User: The target is a DUF4760 domain-containing protein from Legionella.

Target sequence: MSNFLIGLFTLTGTLSGIWLKDYLEHKTSRLNSLKQKAIATYILCNHLRKALIVQQIVCKGIIEDPNYNYAQLKQDRPDTVLEDLEKMEILIVENFSNLYEDFLQFNSMIISHYRYLLRIMSNKQQISVNTDELKTEIDSYESQMTRLTNNLNQKLKEQFINRPDIYPNFYRYKAAVISFWQNFFKKDFN

Starting minibinder: MPKPTDEQVEMIVSDLFDRLEEWQFENGRPANRQDIQDVLDEIYADYSNIVSEEQFAPLRAYMLS

Predicted complex (target, then binder):
């Protein structure tokens, strides 16, 4: 009787250990896959913001001069904004359903900003007198885009990427670098 | 090559810092000096139609200091 109970307990413990090991290996693999998909989503979000920043610079140039030559800024930059939004939606729906409401706000903002910029480019010969108002509206769209981008990317980082900022003093560094390089061009041409 | 506008400088530096952050997420470690040099080379290659190497050199030096 005691040898039977010892054998049963040993067998139960062994099977439980095998199940636990297999469960933990599967869960770890899934968590690593989610992390990679969160990083891919984060990168798409930044890429969308960058693409719209390029387009807004072009539009500000057009507002100042309807014959503004923006070919250098747009060279080798295919317009993939709508494709990238679709890719991002698929990633969010499949992997991050708790972020779907945040994605909807982001998507609506990107589409609104994108359409506004396309309208300026399409109507460039009709731009006449309200140039400061147009630039202010572009800046308002950019501010809203930045806020929604930061909200979504912060949640992706905190919930799924699970890394602190590795590059210390990020905001202080970036602002200092911008100021340094801008001031270089103001001083070096004497 | 004309000097870049203030907004173009902001765009390029913002892209640089985005790529550095993304690089660190993808590689799971802090970027070292060589990694920062590699990202700067990618940035210069992408924006060489807007900035010359002489115009870009101060940014390289500042980032690597």
């Amino acid at each position: 009787m005691s040898n039977f109970l010892i054998g049963l307990f040993t067998l139960t413990g062994t099977l439980s250990g095998i199940w636990l090991k297999d469960y933990l290996e599967h869960k770890t693999s899934r968590l690593n896959s989610l992390k990679q998909k969160a990083i891919a989503t984060y990168i798409l979000c930044n890429h969308l913001r960058k693409a719209l920043i390029v387009q807004q610079i072009v539009c500000k140039g057009i507002i100042e001069d309807p014959n503004y030559n923006y070919a250098q800024l747009k060279q080798d930059r295919p317009d993939t904004v709508l494709e990238d939004l679709e890719k991002m939606e698929i990633l969010i729906v499949e992997n991050f359903s708790n972020l779907y409401e945040d994605f909807l706000q982001f998507n609506s903002m990107i589409i609104s900003h994108y359409r506004y910029l396309l309208r300026i480019m399409s109507n460039k010969q009709q731009i006449s007198v309200n140039t400061d108002e147009l630039k202010t509206e572009i800046d308002s769209y950019e501010s809203q885009m930045t806020r929604l981008t930061n909200n979504l990317n912060q949640k992706l980082k905190e919930q799924f990427i699970n890394r602190p900022d590795i590059y210390p003093n990020f905001y202080r560094y970036k602002a200092a670098v911008i100021s340094f390089w801008q001031n270089f061009f103001k001083k070096d041409f004497n | 090559m004309p000097k870049p506008t203030d907004e173009q400088v902001e765009m390029i530096v913002s892209d640089l810092f985005d790529r550095l952050e993304e690089w660190q997420f993808e590689n799971g470690r802090p970027a070292n000096r060589q990694d920062i040099q590699d990202v700067l080379d990618e940035i210069y290659a992408d924006y060489s139609n807007i900035v010359s190497e002489e115009q870009f050199a101060p940014l390289r030096a500042y980032m690597l200091s």

Advisor: All structures here, and every verdict on whether binding rises, falls or holds, come from computation rather than measurement.

User: What does D6A do to the binder?

Advisor: It is predicted to be harmless. In the first helix, D6 forms a salt bridge with target K186. Alanine gives that up but still touches target Q182 and hydrogen-bonds to it through the backbone, so the bridge seems dispensable. The starting design remains the template, the best so far, against which each mutant is compared.

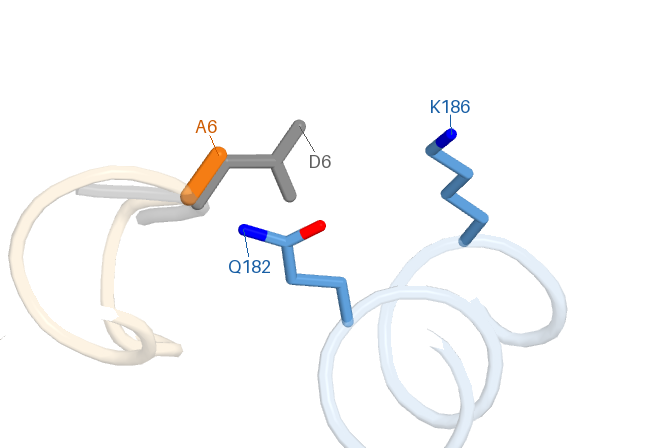
D6A beside target Q182 and K186, with the old side chain gray, the new one orange and target residues blue. The close-ups each come from a single predicted structure, whose polar contacts are dashed; the description keeps to bonds found in a majority of the models.

User: What about M11I with P30W?

Advisor: Predicted binding is much weaker. M11, in the first helix, spans target I53, V54 and I57, whereas the shorter, branched isoleucine reaches only I53. In the loop, W30 rests against target I166, which proline only grazes. Lost hydrophobic reach at 11 may be the cost, though neither substitution is tested alone.

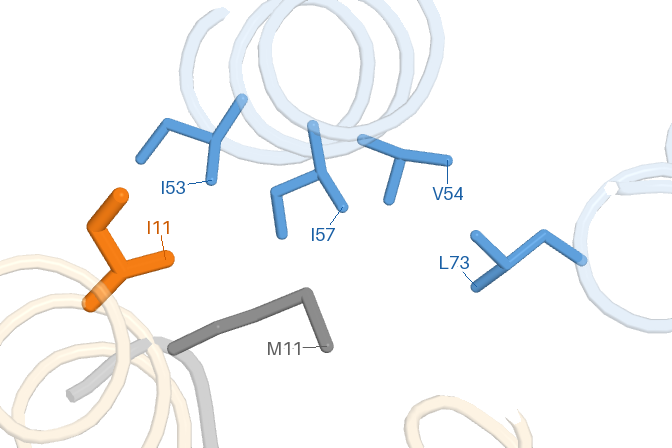
M11I with target I53, V54, I57 and L73.

User: And F25I with L59F?

Advisor: This pair gives a predicted gain and becomes the template. Near the end of the first helix, I25 keeps phenylalanine's contacts with target I39, Y42 and I161 but lets go of K157. In the third helix, F59 adds target V177 to leucine's contact with W181. The larger ring may fill that hydrophobic patch better, but the credit cannot be divided between the substitutions.

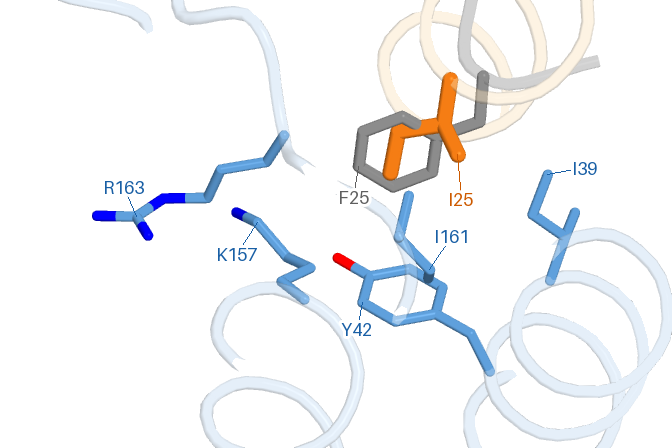
F25I among target I39, Y42, K157, I161 and R163.

User: How does D15E fare?

Advisor: It is expected to hurt badly. Both acids lie against target K50 from the first helix and form a salt bridge with it, so the contacts do not explain the loss.

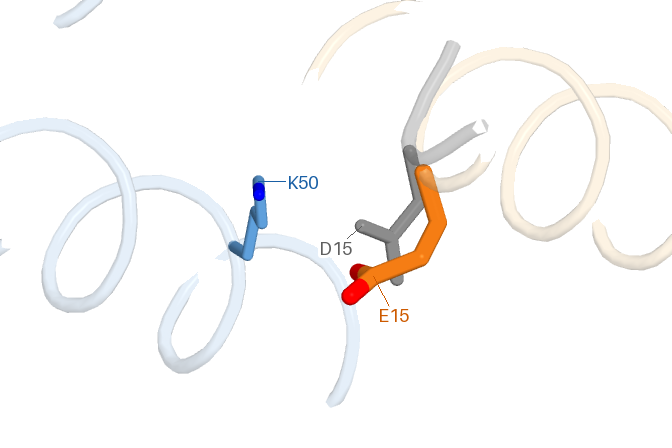
D15E next to target K50.

User: Suppose F17D is combined with F59V?

Advisor: The predicted loss is large. Midway along the first helix, F17 nestles among target F170, Y173, K174 and V177, and aspartate retains only K174. V59 still meets target W181 but no longer V177. Both substitutions strip hydrophobic cover from the same region, and a charge probably suits it poorly.

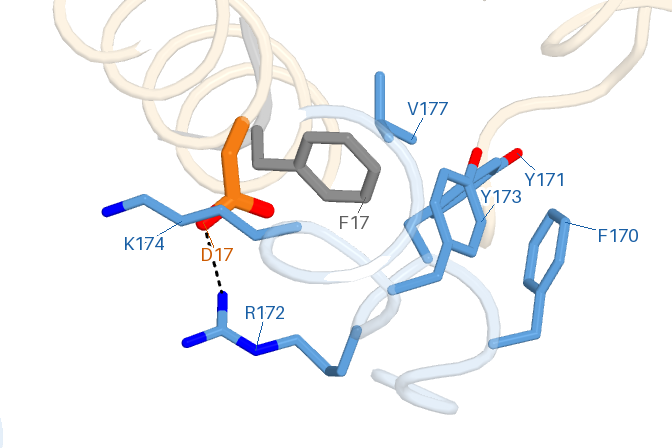
F17D with target F170, Y171, R172, Y173, K174 and V177.

User: What happens with F56Y?

Advisor: Predicted binding is about the same, and the template keeps F56. Either ring in this third-helix position leans on target W181, and the added hydroxyl finds no partner on the target.

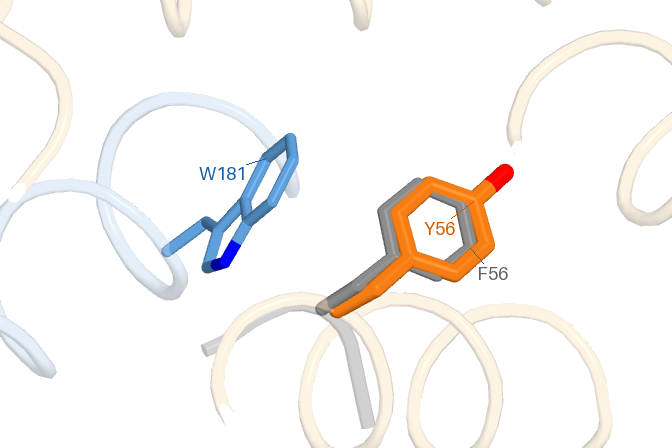
F56Y beside target W181.

User: And Q8Y?

Advisor: This mutant is predicted to bind more tightly and becomes the template. Early in the first helix, glutamine touches only target I57. Tyrosine keeps that contact, extends to L73 and hydrogen-bonds to Y68. A ring tipped with a hydroxyl plausibly suits this mix of hydrophobic and polar partners. Elsewhere, binder I25 and N49 gain backbone hydrogen bonds to target R163 and Q72, respectively.

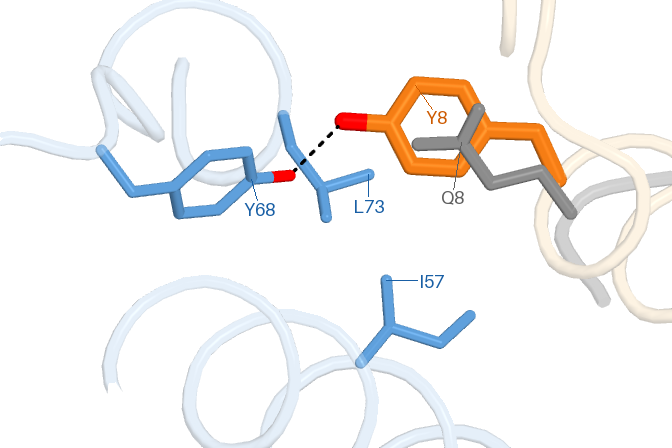
Q8Y with target I57, Y68 and L73.

User: What do D15H and L20P do together?

Advisor: They are predicted to be very harmful, and the mutant cannot be placed reliably on the target. In the template, D15 pairs with target K50 and L20 touches target F170. Histidine removes the negative charge, while proline probably disrupts the first helix. Either could be responsible.

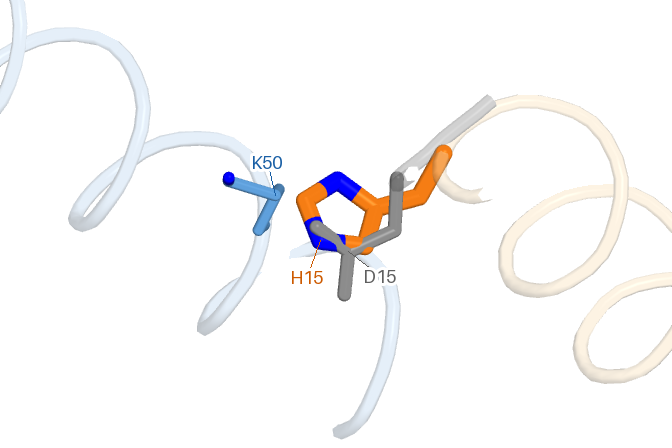
D15H near target K50, overlaid on the template's pose.

User: How about E21Q with E22R?

Advisor: Predicted binding is far weaker, with no trustworthy bound arrangement. In the template's first helix, E21 hydrogen-bonds to target Y42 and Y171 and forms a salt bridge with K157. E22 lies along target Y42 and I43, hydrogen-bonds to N46 and pairs with K50. Neutralizing one acid and reversing the other's charge likely spoils the match to these lysines.

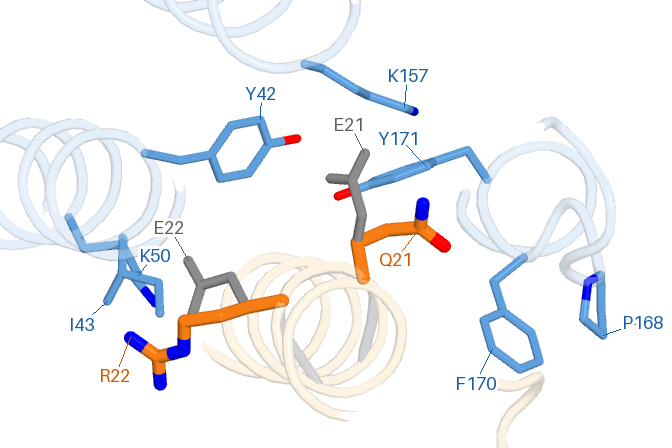
E21Q and E22R overlaid on the template's pose, near target Y42, I43, K50, K157 and Y171.

User: And P4Y with M11S?

Advisor: A large loss is predicted, and the binding mode is uncertain. In the template, P4 in the opening loop touches target F185, and M11 covers target I53 and I57. A small, polar serine would probably leave those isoleucines exposed, although the tyrosine may contribute to the loss.

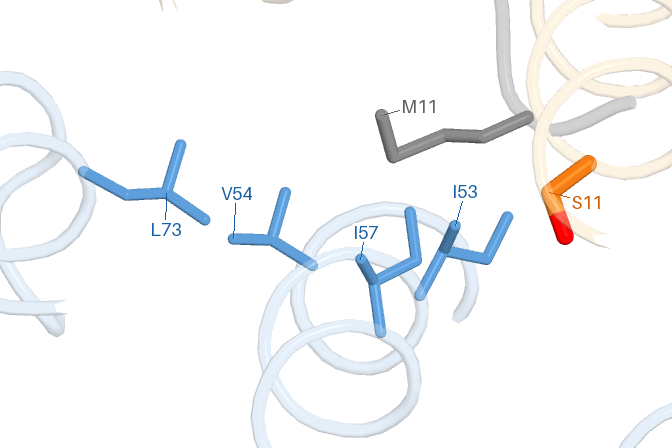
M11S with target I53, V54, I57 and L73.

User: What is the effect of E26D?

Advisor: It is expected to hurt greatly, and no dependable complex emerges. E26, at the end of the first helix, rests against target I43. Aspartate keeps the charge but is shorter and less favorable in helices. That may matter, though this modest contact hardly explains so large an effect.

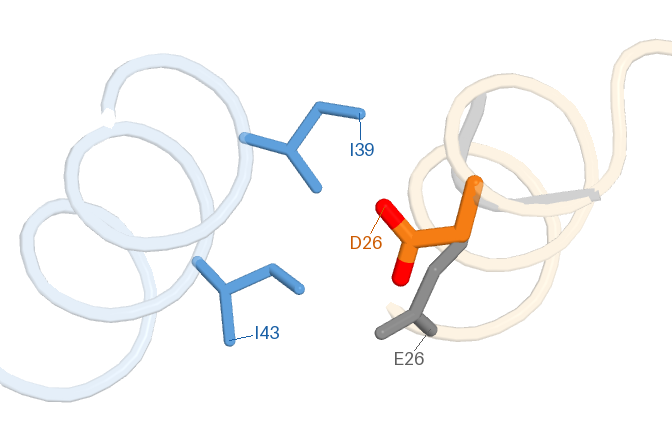
E26D overlaid on the template's pose, beside target I39 and I43.

User: And E22S?

Advisor: The mutant is predicted to bind much more weakly. Serine preserves the hydrogen bond to target N46 but loses the K50 salt bridge and the contacts with Y42 and I43. Binder E7, I25 and D46 also lose contacts. The hydrogen bond alone seems insufficient without glutamate's length and charge.

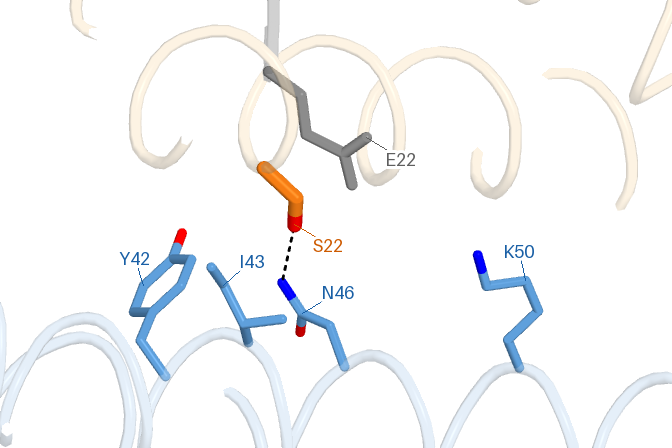
E22S with target Y42, I43, N46 and K50.

User: What does I12Y do?

Advisor: It is predicted to be very harmful, leaving the binder's placement unresolved. I12 sits against target W181 from the first helix, and binder V9, V13, F56 and F59 surround the same tryptophan. There may be no room for a bulky ring with a polar tip.

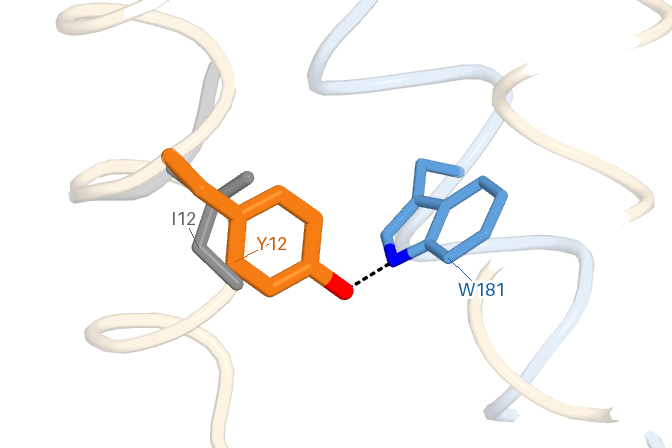
I12Y next to target W181.

User: What about Y8K with E22M?

Advisor: Predicted binding is much weaker, and no convincing fit is found. Lysine removes the ring that meets target I57, L73 and Y68. Methionine has roughly glutamate's length but cannot form its salt bridge with target K50. Both sites probably suffer, in unknown proportion.

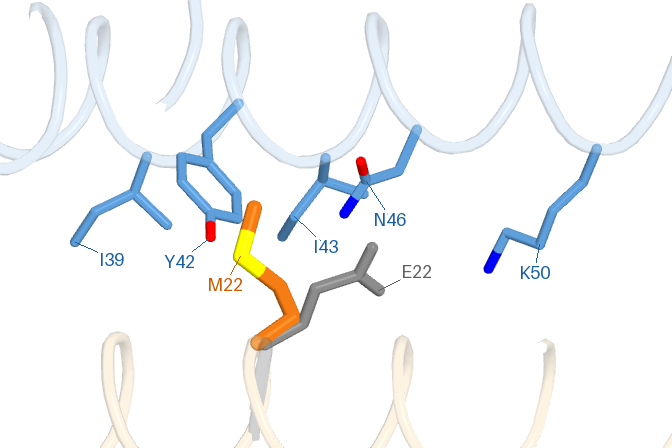
E22M overlaid on the template's pose, among target I39, Y42, I43, N46 and K50.

User: And E21D with E22K?

Advisor: The pair brings a large predicted loss, without a reliable model of the complex. D21 stays acidic but may fall short of target Y42, Y171 and K157. K22 would put a positive charge near target K50, where repulsion is likely. Whether aspartate alone is tolerated remains open.

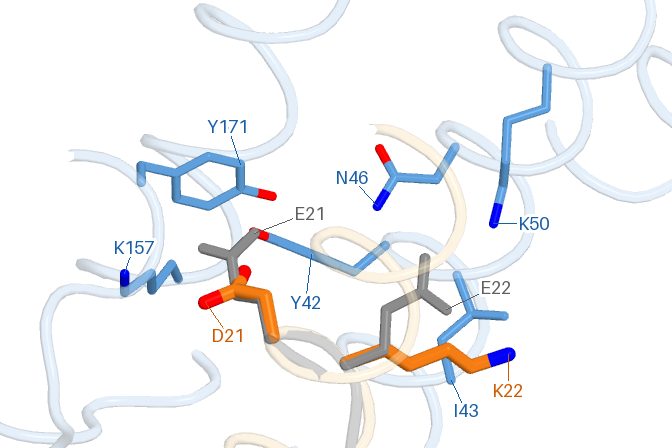
E21D and E22K overlaid on the template's pose, with target Y42, I43, N46, K50, K157 and Y171.

User: How does E21F with P30S fare?

Advisor: It is predicted to bind far more weakly, in no well-defined position. Phenylalanine cannot reproduce E21's hydrogen bonds or its salt bridge to target K157. Serine replaces a proline that, in this template, touches target Y167 and P168 and may stiffen the binder's loop. Either change could account for the result.

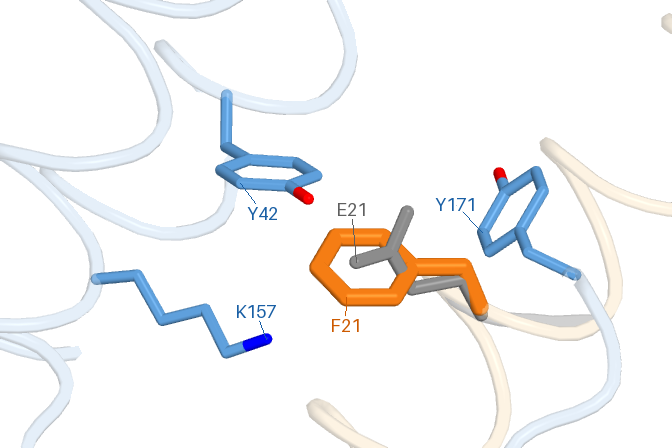
E21F overlaid on the template's pose, near target Y42, K157 and Y171.

User: What happens with I25Y?

Advisor: It is expected to hurt a great deal. Tyrosine keeps target I39, Y42 and I161 and adds K157 and Y167, but the backbone hydrogen bond to R163 disappears. The starting design has a ring here too, so the hydroxyl or a slight displacement may be at fault, though the contacts do not settle it.

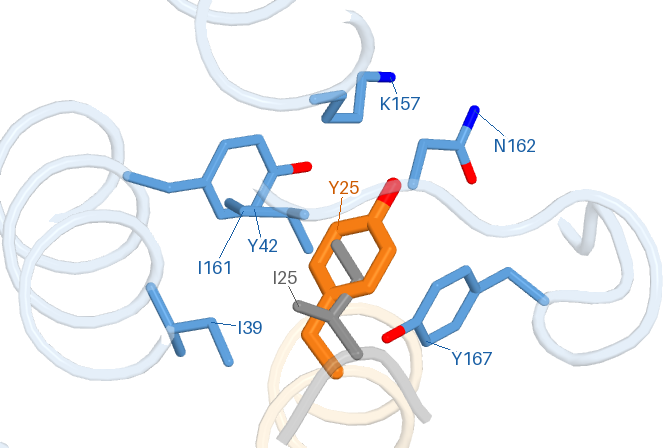
I25Y among target I39, Y42, K157, I161, N162 and Y167.

User: And E22W with E26L?

Advisor: Predicted binding is weaker, and the binder shifts on the target. W22 gives up target I43, N46 and K50, settling against A38, I39, Y42, L156, K157 and F160 and hydrogen-bonding to N153. L26 meets target I39 instead of I43. Meanwhile, binder Y8 loses target Y68 and L73. The new hydrophobic contacts may only partly repay what the shift costs.

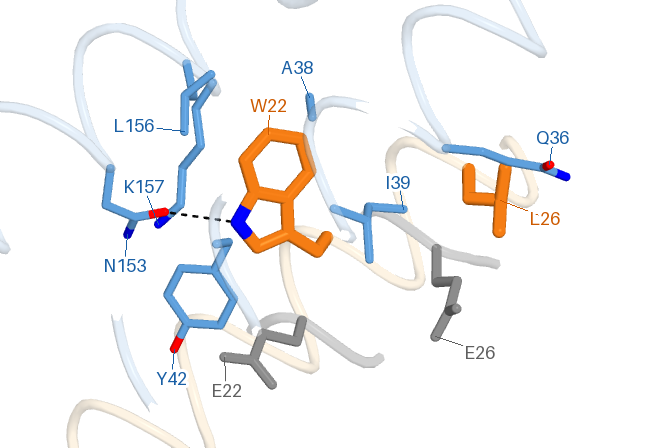
E22W and E26L with target Q36, A38, I39, Y42, N153, L156 and K157.

User: Which design comes out best overall?

Advisor: The template carrying Q8Y, F25I and L59F. Its predicted binding is stronger than the starting design's, and its interface is modelled with confidence.

Final sequence: MPKPTDEYVEMIVSDLFDRLEEWQIENGRPANRQDIQDVLDEIYADYSNIVSEEQFAPFRAYMLS

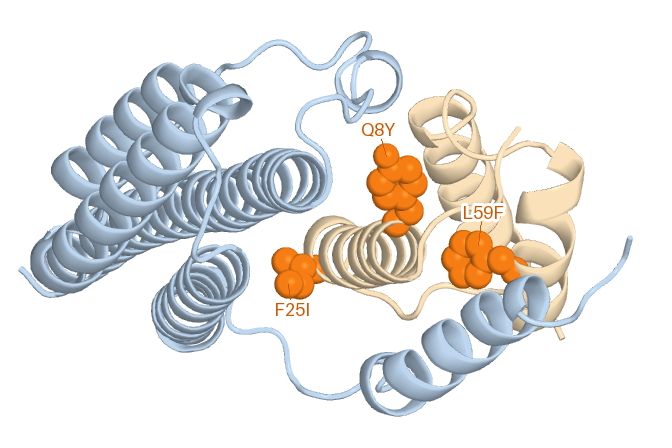
The whole final complex, with the target pale blue, the binder pale orange and the side chains that differ from the start as orange spheres.

User: What does this target want from a binder?

Advisor: The predictions favor a long first helix that matches both hydrophobic and positively charged patches, supported by the third helix. Binder V9, I12, V13, F17, F56 and F59 cover the target's hydrophobic stretch from F170 to F185, especially V177 and W181. Tyrosine is tolerated at 56 but not at 12. Toward target I53, I57, Y68 and L73, tyrosine is favored at 8, and methionine appears to suit 11. At 25, isoleucine is favored over tyrosine.

The acids D15 and E22 pair with target K50, and E21 with K157, although E21 is only ever changed alongside another residue. Side-chain length seems to matter as well as charge, since aspartate is preferred at 15 and glutamate at 26. The salt bridge from D6, by contrast, appears optional.

The predictions argue against removing or reversing the charges at 21 and 22, putting small polar residues at 11 or 17, and placing proline within the first helix, though much of that evidence comes from paired substitutions. Extra bulk at 22 or 25 adds contacts without a predicted gain.